The target is a bacterial N-acetyltransferase domain-containing protein.

Target sequence: MIYTNSLDSITTDMLNGFFVDWPDPPNTQTHLKLLKNSSNVIIALDDTTNDVVGFITAISDGVLSAYIPFLEVLPEYKNQGIGKELVNRMMKELSDIYMIDLCCDDDLVSYYEGFSMMKTNGMIVRNYHRQAGIK

Starting minibinder sequence: QDIVLTESERDFLLELFRELRKEFKEARRNGTKAEIREAVSEKNAVQRILFRAGYYEEVDHSPHYVDY

Co-folded model of the target and the binder:
């Protein structure tokens, strides 16, 4: 397993199977654009298949705040510590940022508490017609 | 929404979605790679229908998806 913060070698052919729980997901071109527009990215590569198997992104002002909108590991790659490595690497990259925030479903609260994150309240709005990111 | 469901169709698909989500979580923990992919495919097919029928909050999700 290779972890990188570089998108230089990443192509759309390497990004299959993501957005598992999304009814109207972005395609791989839109996914790559999402990665390239992020302030920070960490990619997990399976060096036997040359496929991306996990990713994490952050949006940051580079001074005080960062938000982690995406963390996904392909379901076939369960229980290999990939998610933990992605989060640890992202937290290290953001170690100079005061606010590091995210939102997650209830079943992930204990997971993120394992990284010393504190549960608090969040507010969300979804523009459901924009889920694929191309309209 | 671009799909219209009868009340009976909606109730059936919502219940099926809940069952398929539960089966997916079990396959993710205990299944082979092939079983996980099949469970994902089945769940997502029902989820897409419900989403296109306007049942957004019932199938809403976090963009965070990991075992660990």
């Amino acid at each position: 397993m290779i972890y990188t913060n570089s998108l230089d070698s990443i192509t759309t052919d390497m990004l299959n199977g993501f957005f598992v729980d999304w009814p109207d997901p972005p395609n791989t071109q839109t996914h790559l654009k999402l990665l390239k527009n992020s302030s920070n990215v960490i990619i997990a590569l399976d060096d036997t298949t040359n496929d991306v198997v996990g990713f994490i992104t952050a949006i940051s002002d580079g001074v005080l705040s960062a938000y982690i909108p995406f963390l996904e590991v392909l379901p076939e790659y369960k229980n290999q510590g990939i998610g933990k490595e992605l989060v640890n690497r992202m937290m290290k990259e953001l170690s100079d940022i005061y606010m590091i925030d995210l939102c997650c479903d209830d079943d992930l609260v204990s997971y993120y508490e394992g990284f010393s994150m504190m549960k608090t309240n969040g507010m969300i709005v979804r523009n459901y017609h924009r889920q694929a990111g191309i309209k | 929404q671009d799909i219209v469901l009868t009340e009976s169709e909606r109730d059936f698909l919502l219940e099926l979605f809940r069952e398929l989500r539960k089966e997916f979580k079990e396959a993710r923990r205990n299944g082979t790679k092939a079983e996980i992919r099949e469970a994902v495919s089945e769940k997502n097919a029902v989820q897409r229908i419900l989403f296109r029928a306007g049942y957004y909050e019932e199938v809403d999700h976090s963009p965070h998806y990991v075992d660990y």

All structures and binding effects described here are predicted by computation, and none is measured.

## Variant 1: G31E, Y56Q

Both substitutions fall in binder loops, where Gly31 grazes target Lys78 and Tyr56 rests against target Tyr128. Predicted binding is essentially unchanged, so the starting design remains the baseline. Glu31 adds a hydrogen bond to target Asn79 and Gln56 still meets Tyr128, but binder Gln47 loses its bond to the backbone of target Asp21. Gains and losses may cancel.

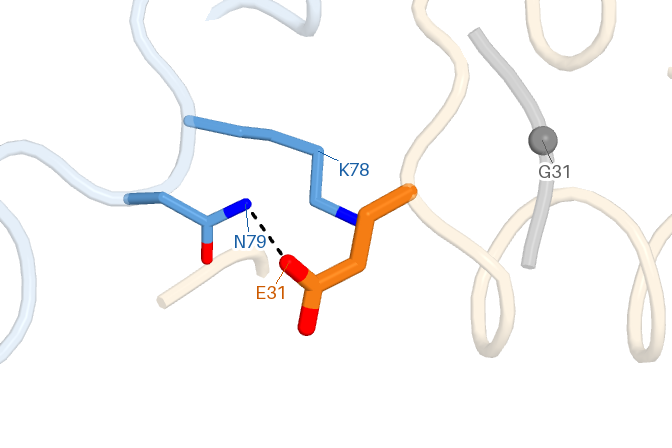
G31E near target Lys78 and Asn79, with the old binder overlaid on the new pose, the old side chain gray, the new one orange and target residues blue. Dashes in these pictures mark polar contacts in a single prediction; the text counts only contacts that most of the models share.

## Variant 2: R29K, R48Q, Y68L

Binder Arg29, in helix 1, only brushes target Lys78. Arg48, in helix 2, lies against target Pro23 and hydrogen-bonds to its backbone, while the binder's terminal Tyr68 contacts target Tyr111. The combination is predicted to diminish binding and is dropped. No reliable bound structure emerges, so the cost cannot be traced to any one substitution.

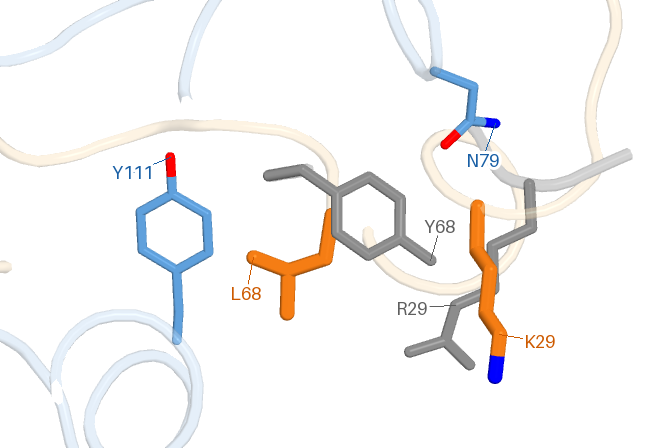
Y68L and R29K, shown with target Asn79 and Tyr111.

## Variant 3: Y65N

Tyr65, in the binder's C-terminal loop, sets its ring against target Val20, Glu72 and Pro75, and its backbone pairs with those of target Leu71 and Val73. Asparagine here is predicted to diminish binding, and the baseline stands. The model cannot place this variant with confidence. Losing the broad aromatic surface, with no other substitution to compensate, is a plausible cause.

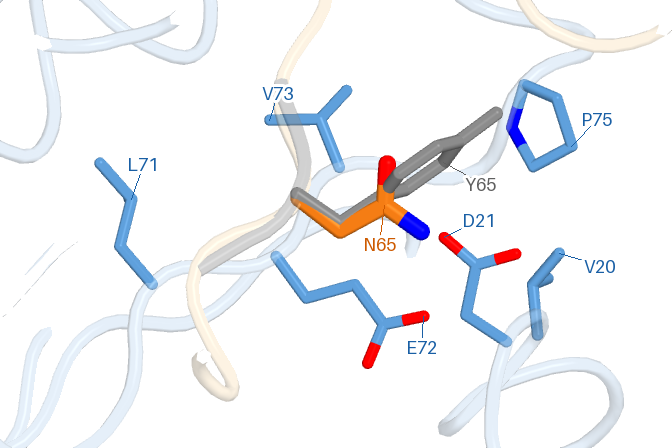
Y65N among target Val20, Asp21, Leu71, Glu72, Val73 and Pro75.

## Variant 4: E57L

The binder's loop residue Glu57 makes only glancing contact with target Tyr128. Leucine leaves predicted binding about level and is not kept. Leu57 does settle against the Tyr128 ring, as suits a nonpolar side chain, but binder Phe51 loses contact with target Asp24, and binder Arg28 replaces Lys25 in a salt bridge with target Asp107. The interface seems to trade contacts without a net gain.

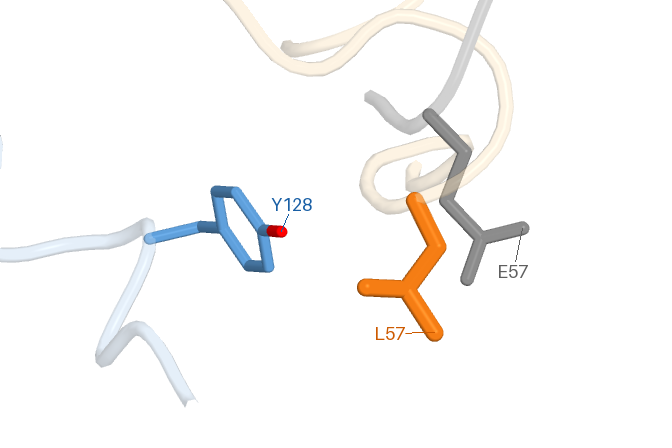
E57L beside target Tyr128.

## Variant 5: F24W, E57D

Binder Phe24, in helix 1, just reaches target Pro75, and Glu57 skims target Tyr128. The pair has little effect on predicted binding, and the baseline stays. The larger Trp24 contacts target Asp21, while the shorter Asp57 has no lasting partner. Binder Lys43 loses its salt bridge to Asp21, which may offset the added packing.

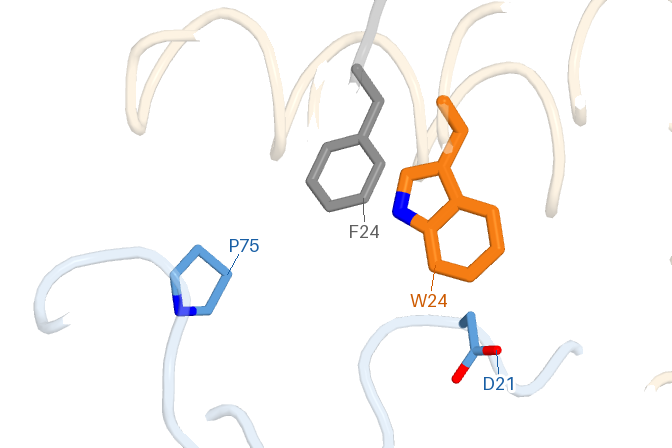
F24W with target Asp21 and Pro75.

## Variant 6: R28K, R48G

Binder Arg28, in helix 1, lightly touches target Lys78, and Arg48 holds target Pro23 through packing and a hydrogen bond to its backbone. These substitutions are predicted to diminish binding, and neither is retained. The bound arrangement is too uncertain to read. Glycine removes a contacting side chain and tends to destabilize helices, making R48G a reasonable suspect, though it is not tested alone.

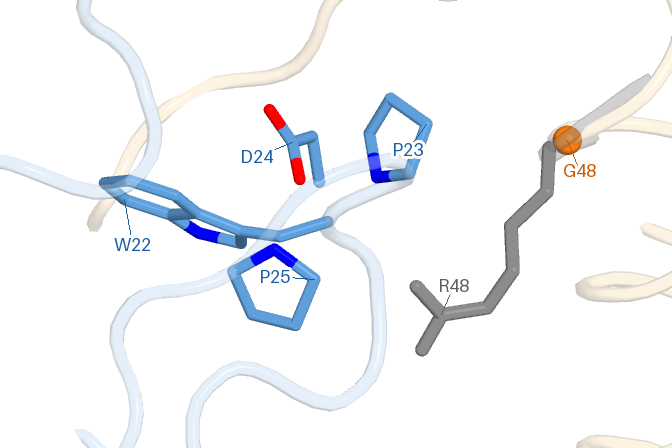
R48G facing target Trp22, Pro23, Asp24 and Pro25.

## Variant 7: S62F, Y65D

In the binder's C-terminal loop, Ser62 touches target Cys104 and bonds through its backbone to target Asp105. Tyr65 covers target Val20, Glu72 and Pro75. Predicted binding holds roughly steady, and the baseline is unchanged.

Phe62 spreads across target Cys103, Cys104, Asp105 and Ile124. Asp65 keeps the backbone pairing with target Leu71 and Val73, but gives up the ring's packing and brings a negative charge near Glu72. Given the result for Y65N, the extra surface of Phe62 may be compensating for a loss at position 65.

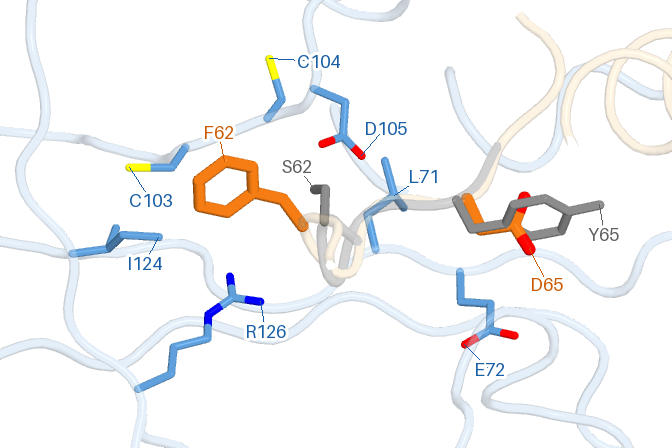
Y65D and S62F with target Leu71, Glu72, Cys103, Cys104, Asp105, Ile124 and Arg126.

## Variant 8: K43G, E57Y

Binder Lys43, in helix 2, forms a salt bridge with target Asp21, while Glu57 sits at the fringe of target Tyr128. The variant is predicted to diminish binding and is set aside, with no dependable pose to inspect. Variant 5 loses the same salt bridge without a net penalty, so a helix loosened by glycine or a poorly accommodated Tyr57 may contribute.

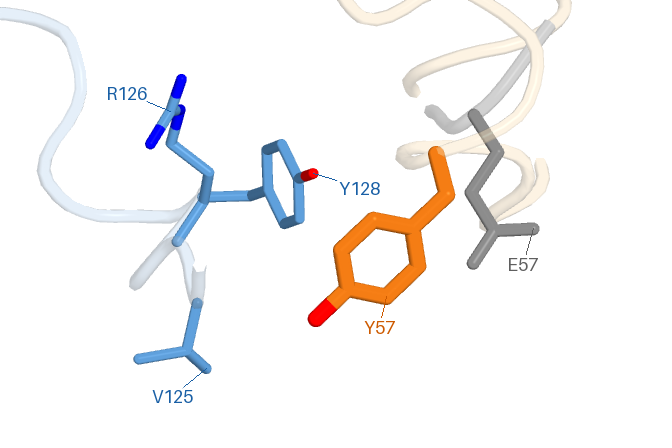
E57Y near target Val125, Arg126 and Tyr128.

## Variant 9: N44Q

Asn44, in the binder's helix 2, hydrogen-bonds to the backbone of target Val20. Lengthening it to glutamine is predicted to boost binding, and this variant becomes the baseline.

Gln44 bonds to the backbones of target Phe19, Val20 and Trp22 and also lies against Val20. The extra methylene probably lets the amide reach further into this loop's available backbone groups. Elsewhere, binder Arg37 gains a hydrogen bond to the backbone of target Gly17, while Arg48 loses its bond to target Pro23.

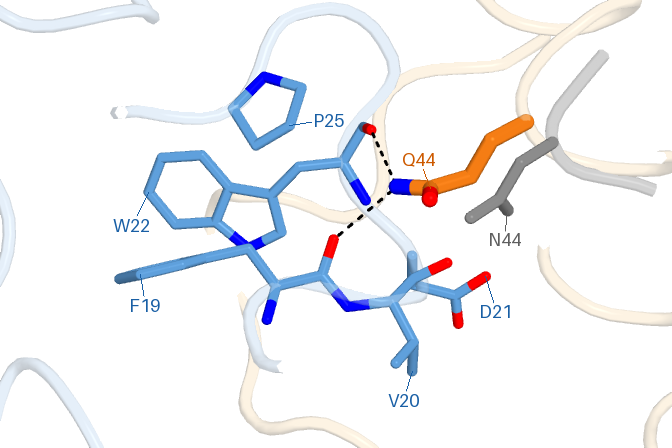
N44Q with target Phe19, Val20, Asp21, Trp22 and Pro25.

## Variant 10: F17Y, R48K, P63G

In the new baseline, binder Arg48 forms a salt bridge with target Asp24. Neither Phe17 in helix 1 nor Pro63 in the C-terminal loop contacts the target consistently. Together the substitutions are predicted to boost binding, and all three join the baseline.

Tyr17 stays off the interface, and Lys48 only grazes target Pro23 and Asp24. Gly63 pairs its backbone with that of target Leu71, and binder His61 gains a backbone hydrogen bond to target Trp22. Glycine supplies flexibility and the backbone NH that proline lacks, a likely explanation, although no variant isolates it.

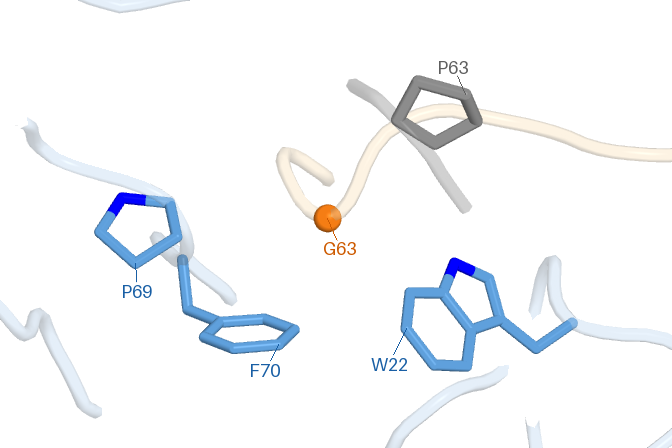
P63G near target Trp22, Pro69 and Phe70, with the old binder overlaid on the new pose.

## Variant 11: V40R, Q47M, D60L

On the binder's helix 2, Val40 contacts target Val20, and Gln47 touches target Pro23 and bonds to the backbone of Asp21. In the binder's loop, Asp60 engages target Arg126 by a salt bridge, Gln131 by a hydrogen bond and Tyr128 by packing. The set is predicted to diminish binding sharply and is discarded.

Arg40 bonds to the backbones of target Gly17 and Phe18, while binder Arg37 loses its hold on Gly17. Met47 lies along target residues 21 to 23 and Leu60 against Arg126, but neither keeps its predecessor's polar bonds. Nonpolar contact may be a poor replacement on this polar surface.

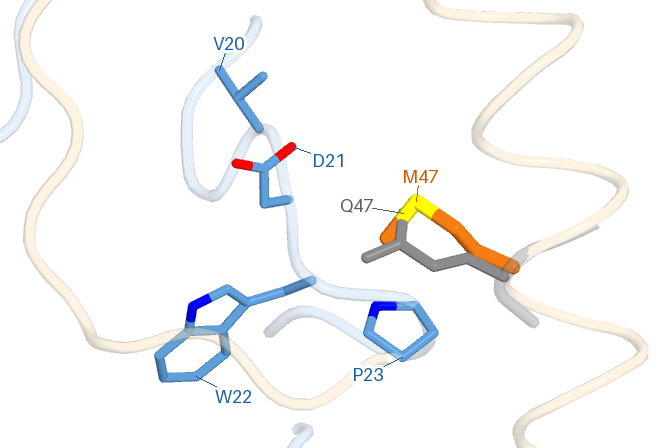
Q47M alongside target Val20, Asp21, Trp22 and Pro23.

## Variant 12: L14V, A45T

Binder Leu14 in helix 1 and Ala45 in helix 2 have no persistent contact with the target. The pair is predicted to boost binding and is carried into the baseline. Neither new residue engages the target, but binder Lys48 now rests on target Pro23 and forms a salt bridge with target Asp24. A small shift in helix packing could be responsible, though the contacts do not show how.

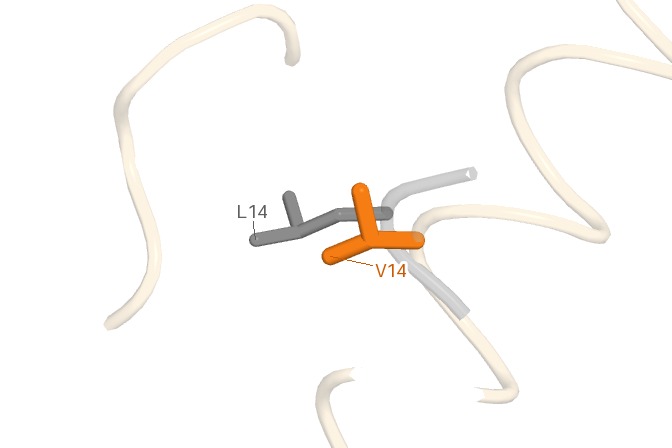
L14V, with no target residue close enough to draw.

## Variant 13: R10K, L20K

Arg10 and Leu20, both in the binder's helix 1, lack a stable partner on the target. Changing both to lysine is predicted to diminish binding, so the baseline stays. The new residues also remain off the interface, yet binder Lys48 loses its contacts with target Pro23 and Asp24. The effect looks indirect, perhaps because a charge in place of leucine unsettles the binder's fold.

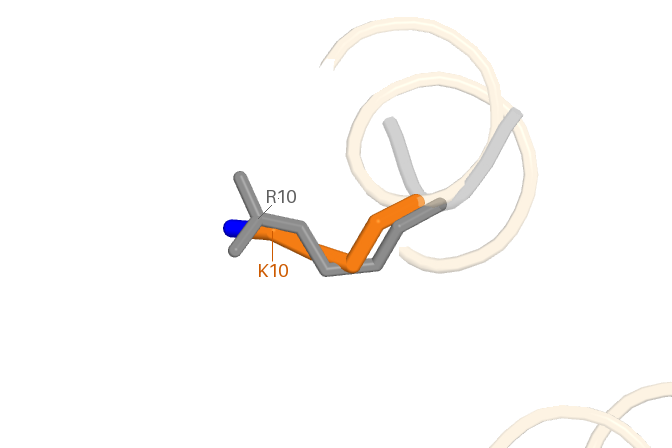
R10K, with no target residue within drawing range.

## Variant 14: V40L, S62F, Y68E

Binder Val40 meets target Val20, and Ser62 touches target Cys104 while its backbone bonds to target Trp22 and Asp105. Tyr68 lies on target Leu108 and Tyr111. This combination is predicted to greatly diminish binding and is not adopted.

Leu40 still contacts Val20, but nearby binder Arg37 comes away from target Gly17. Phe62 broadens its packing while losing the Asp105 bond, and Glu68 largely leaves the nonpolar patch. Since S62F also appears in the neutral variant 7, crowding at position 40 or the charge at 68 may matter more.

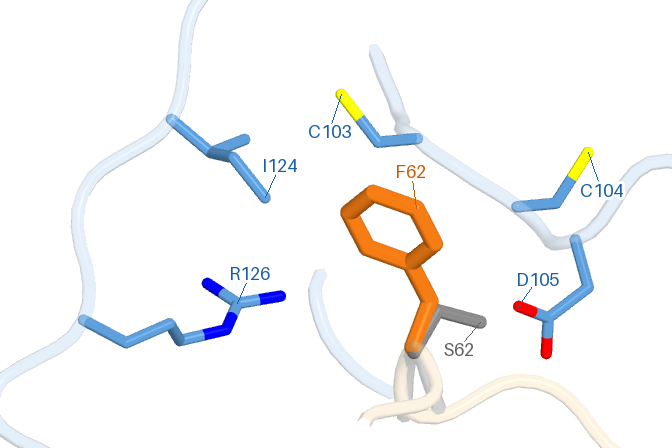
S62F with target Cys103, Cys104, Asp105, Ile124 and Arg126.

## Variant 15: I36M, F51S, S62L

In the binder's helix 2, Ile36 contacts target Pro75 and Glu76, and Phe51 spans target Pro23, Asp24, Tyr128 and Gln131. Ser62 again adjoins target Trp22, Cys104 and Asp105. The substitutions are predicted to diminish binding by a wide margin, and the baseline holds.

Met36 retains only Pro75, and Ser51 only Pro23. Leu62 reaches target Cys103 and Ile124 but loses the Trp22 bond, and binder Arg37 no longer bonds to target Gly17. Removing the ring that bridges two target loops is plausibly costly, but its share cannot be separated.

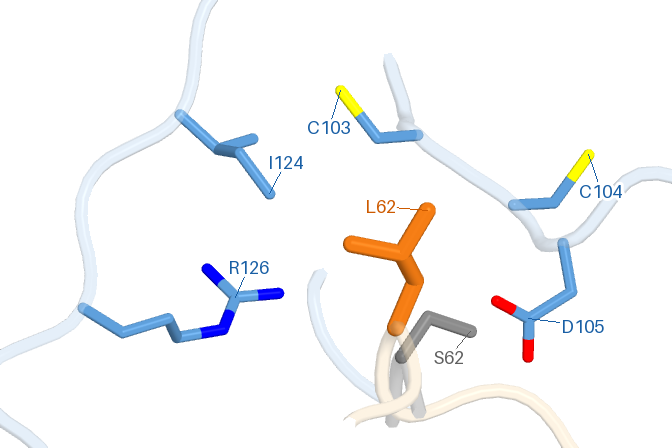
S62L with target Cys103, Cys104, Asp105, Ile124 and Arg126.

## Variant 16: F24Y, K48A, F51W

Binder Phe24 rests on target Pro75, Lys48 engages target Pro23 and Asp24, and Phe51 links those two residues with target Tyr128 and Gln131. Replacing all three is predicted to diminish binding steeply, and none of the substitutions is kept.

Trp51 preserves the partners of Phe51, but Ala48 loses both the packing and the salt bridge, and Tyr24 only skims target Val20 and Pro75. Binder Arg37 again parts from target Gly17. Several losses probably add up.

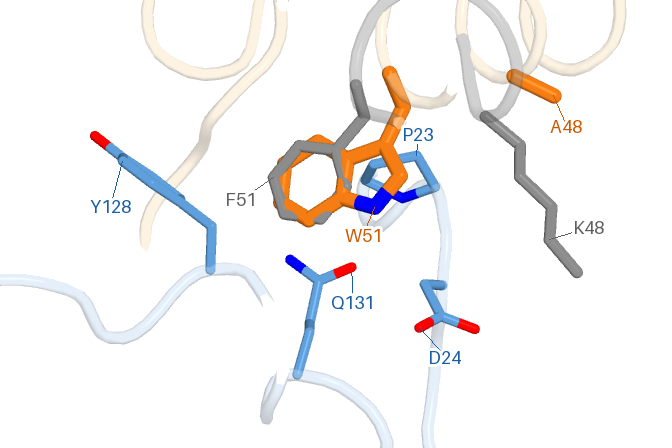
F51W and K48A with target Pro23, Asp24, Tyr128 and Gln131.

## Final design

The best design is variant 12, which carries L14V, F17Y, N44Q, A45T, R48K and P63G. Together these are predicted to boost binding greatly over the start.

Final sequence: QDIVLTESERDFLVELYRELRKEFKEARRNGTKAEIREAVSEKQTVQKILFRAGYYEEVDHSGHYVDY

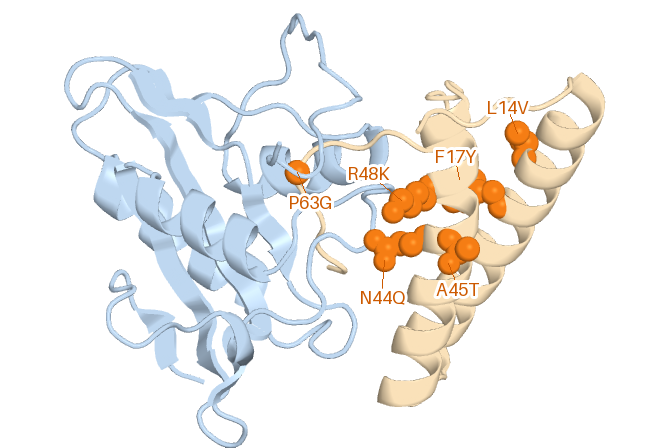
The final complex, with the target pale blue, the binder pale orange and side chains that differ from the start as orange spheres.

## What the predictions favor

The predictions favor a binder whose helix 2 follows the target loop from Gly17 to Asp24. The clearest preference is glutamine at binder position 44, long enough to bond along that loop's backbone. Around it, the best design has compact Val40, polar Gln47, positive Lys43 and Lys48 facing target Asp21 and Asp24, and aromatic Phe51 bridging to target Tyr128. Binder Phe24 and Ile36 give nonpolar cover to target Pro75. The bond from binder Arg37 to target Gly17 disappears in every large predicted decline, so it may mark a well-seated helix.

In the binder's C-terminal loop, the favored design pairs the backbones of Gly63 and Tyr65 with the target strand at Leu71 and Val73. Acidic Asp60 meets target Arg126, and small Ser62 bonds through its backbone to target Trp22 and Asp105. His64, never varied, nestles among target Ile68, Leu102 and Tyr112, while Val66 and Tyr68 cover target Leu108 and Tyr111.

The predictions argue against glycine in helix 2, nonpolar replacements for binder Gln47 and Asp60, and uncompensated removal of the rings at 51, 65 and 68. No variant with added bulk at 40 or 62 comes out ahead. Most of these cautions rest on combined substitutions, so they are tentative for any single position.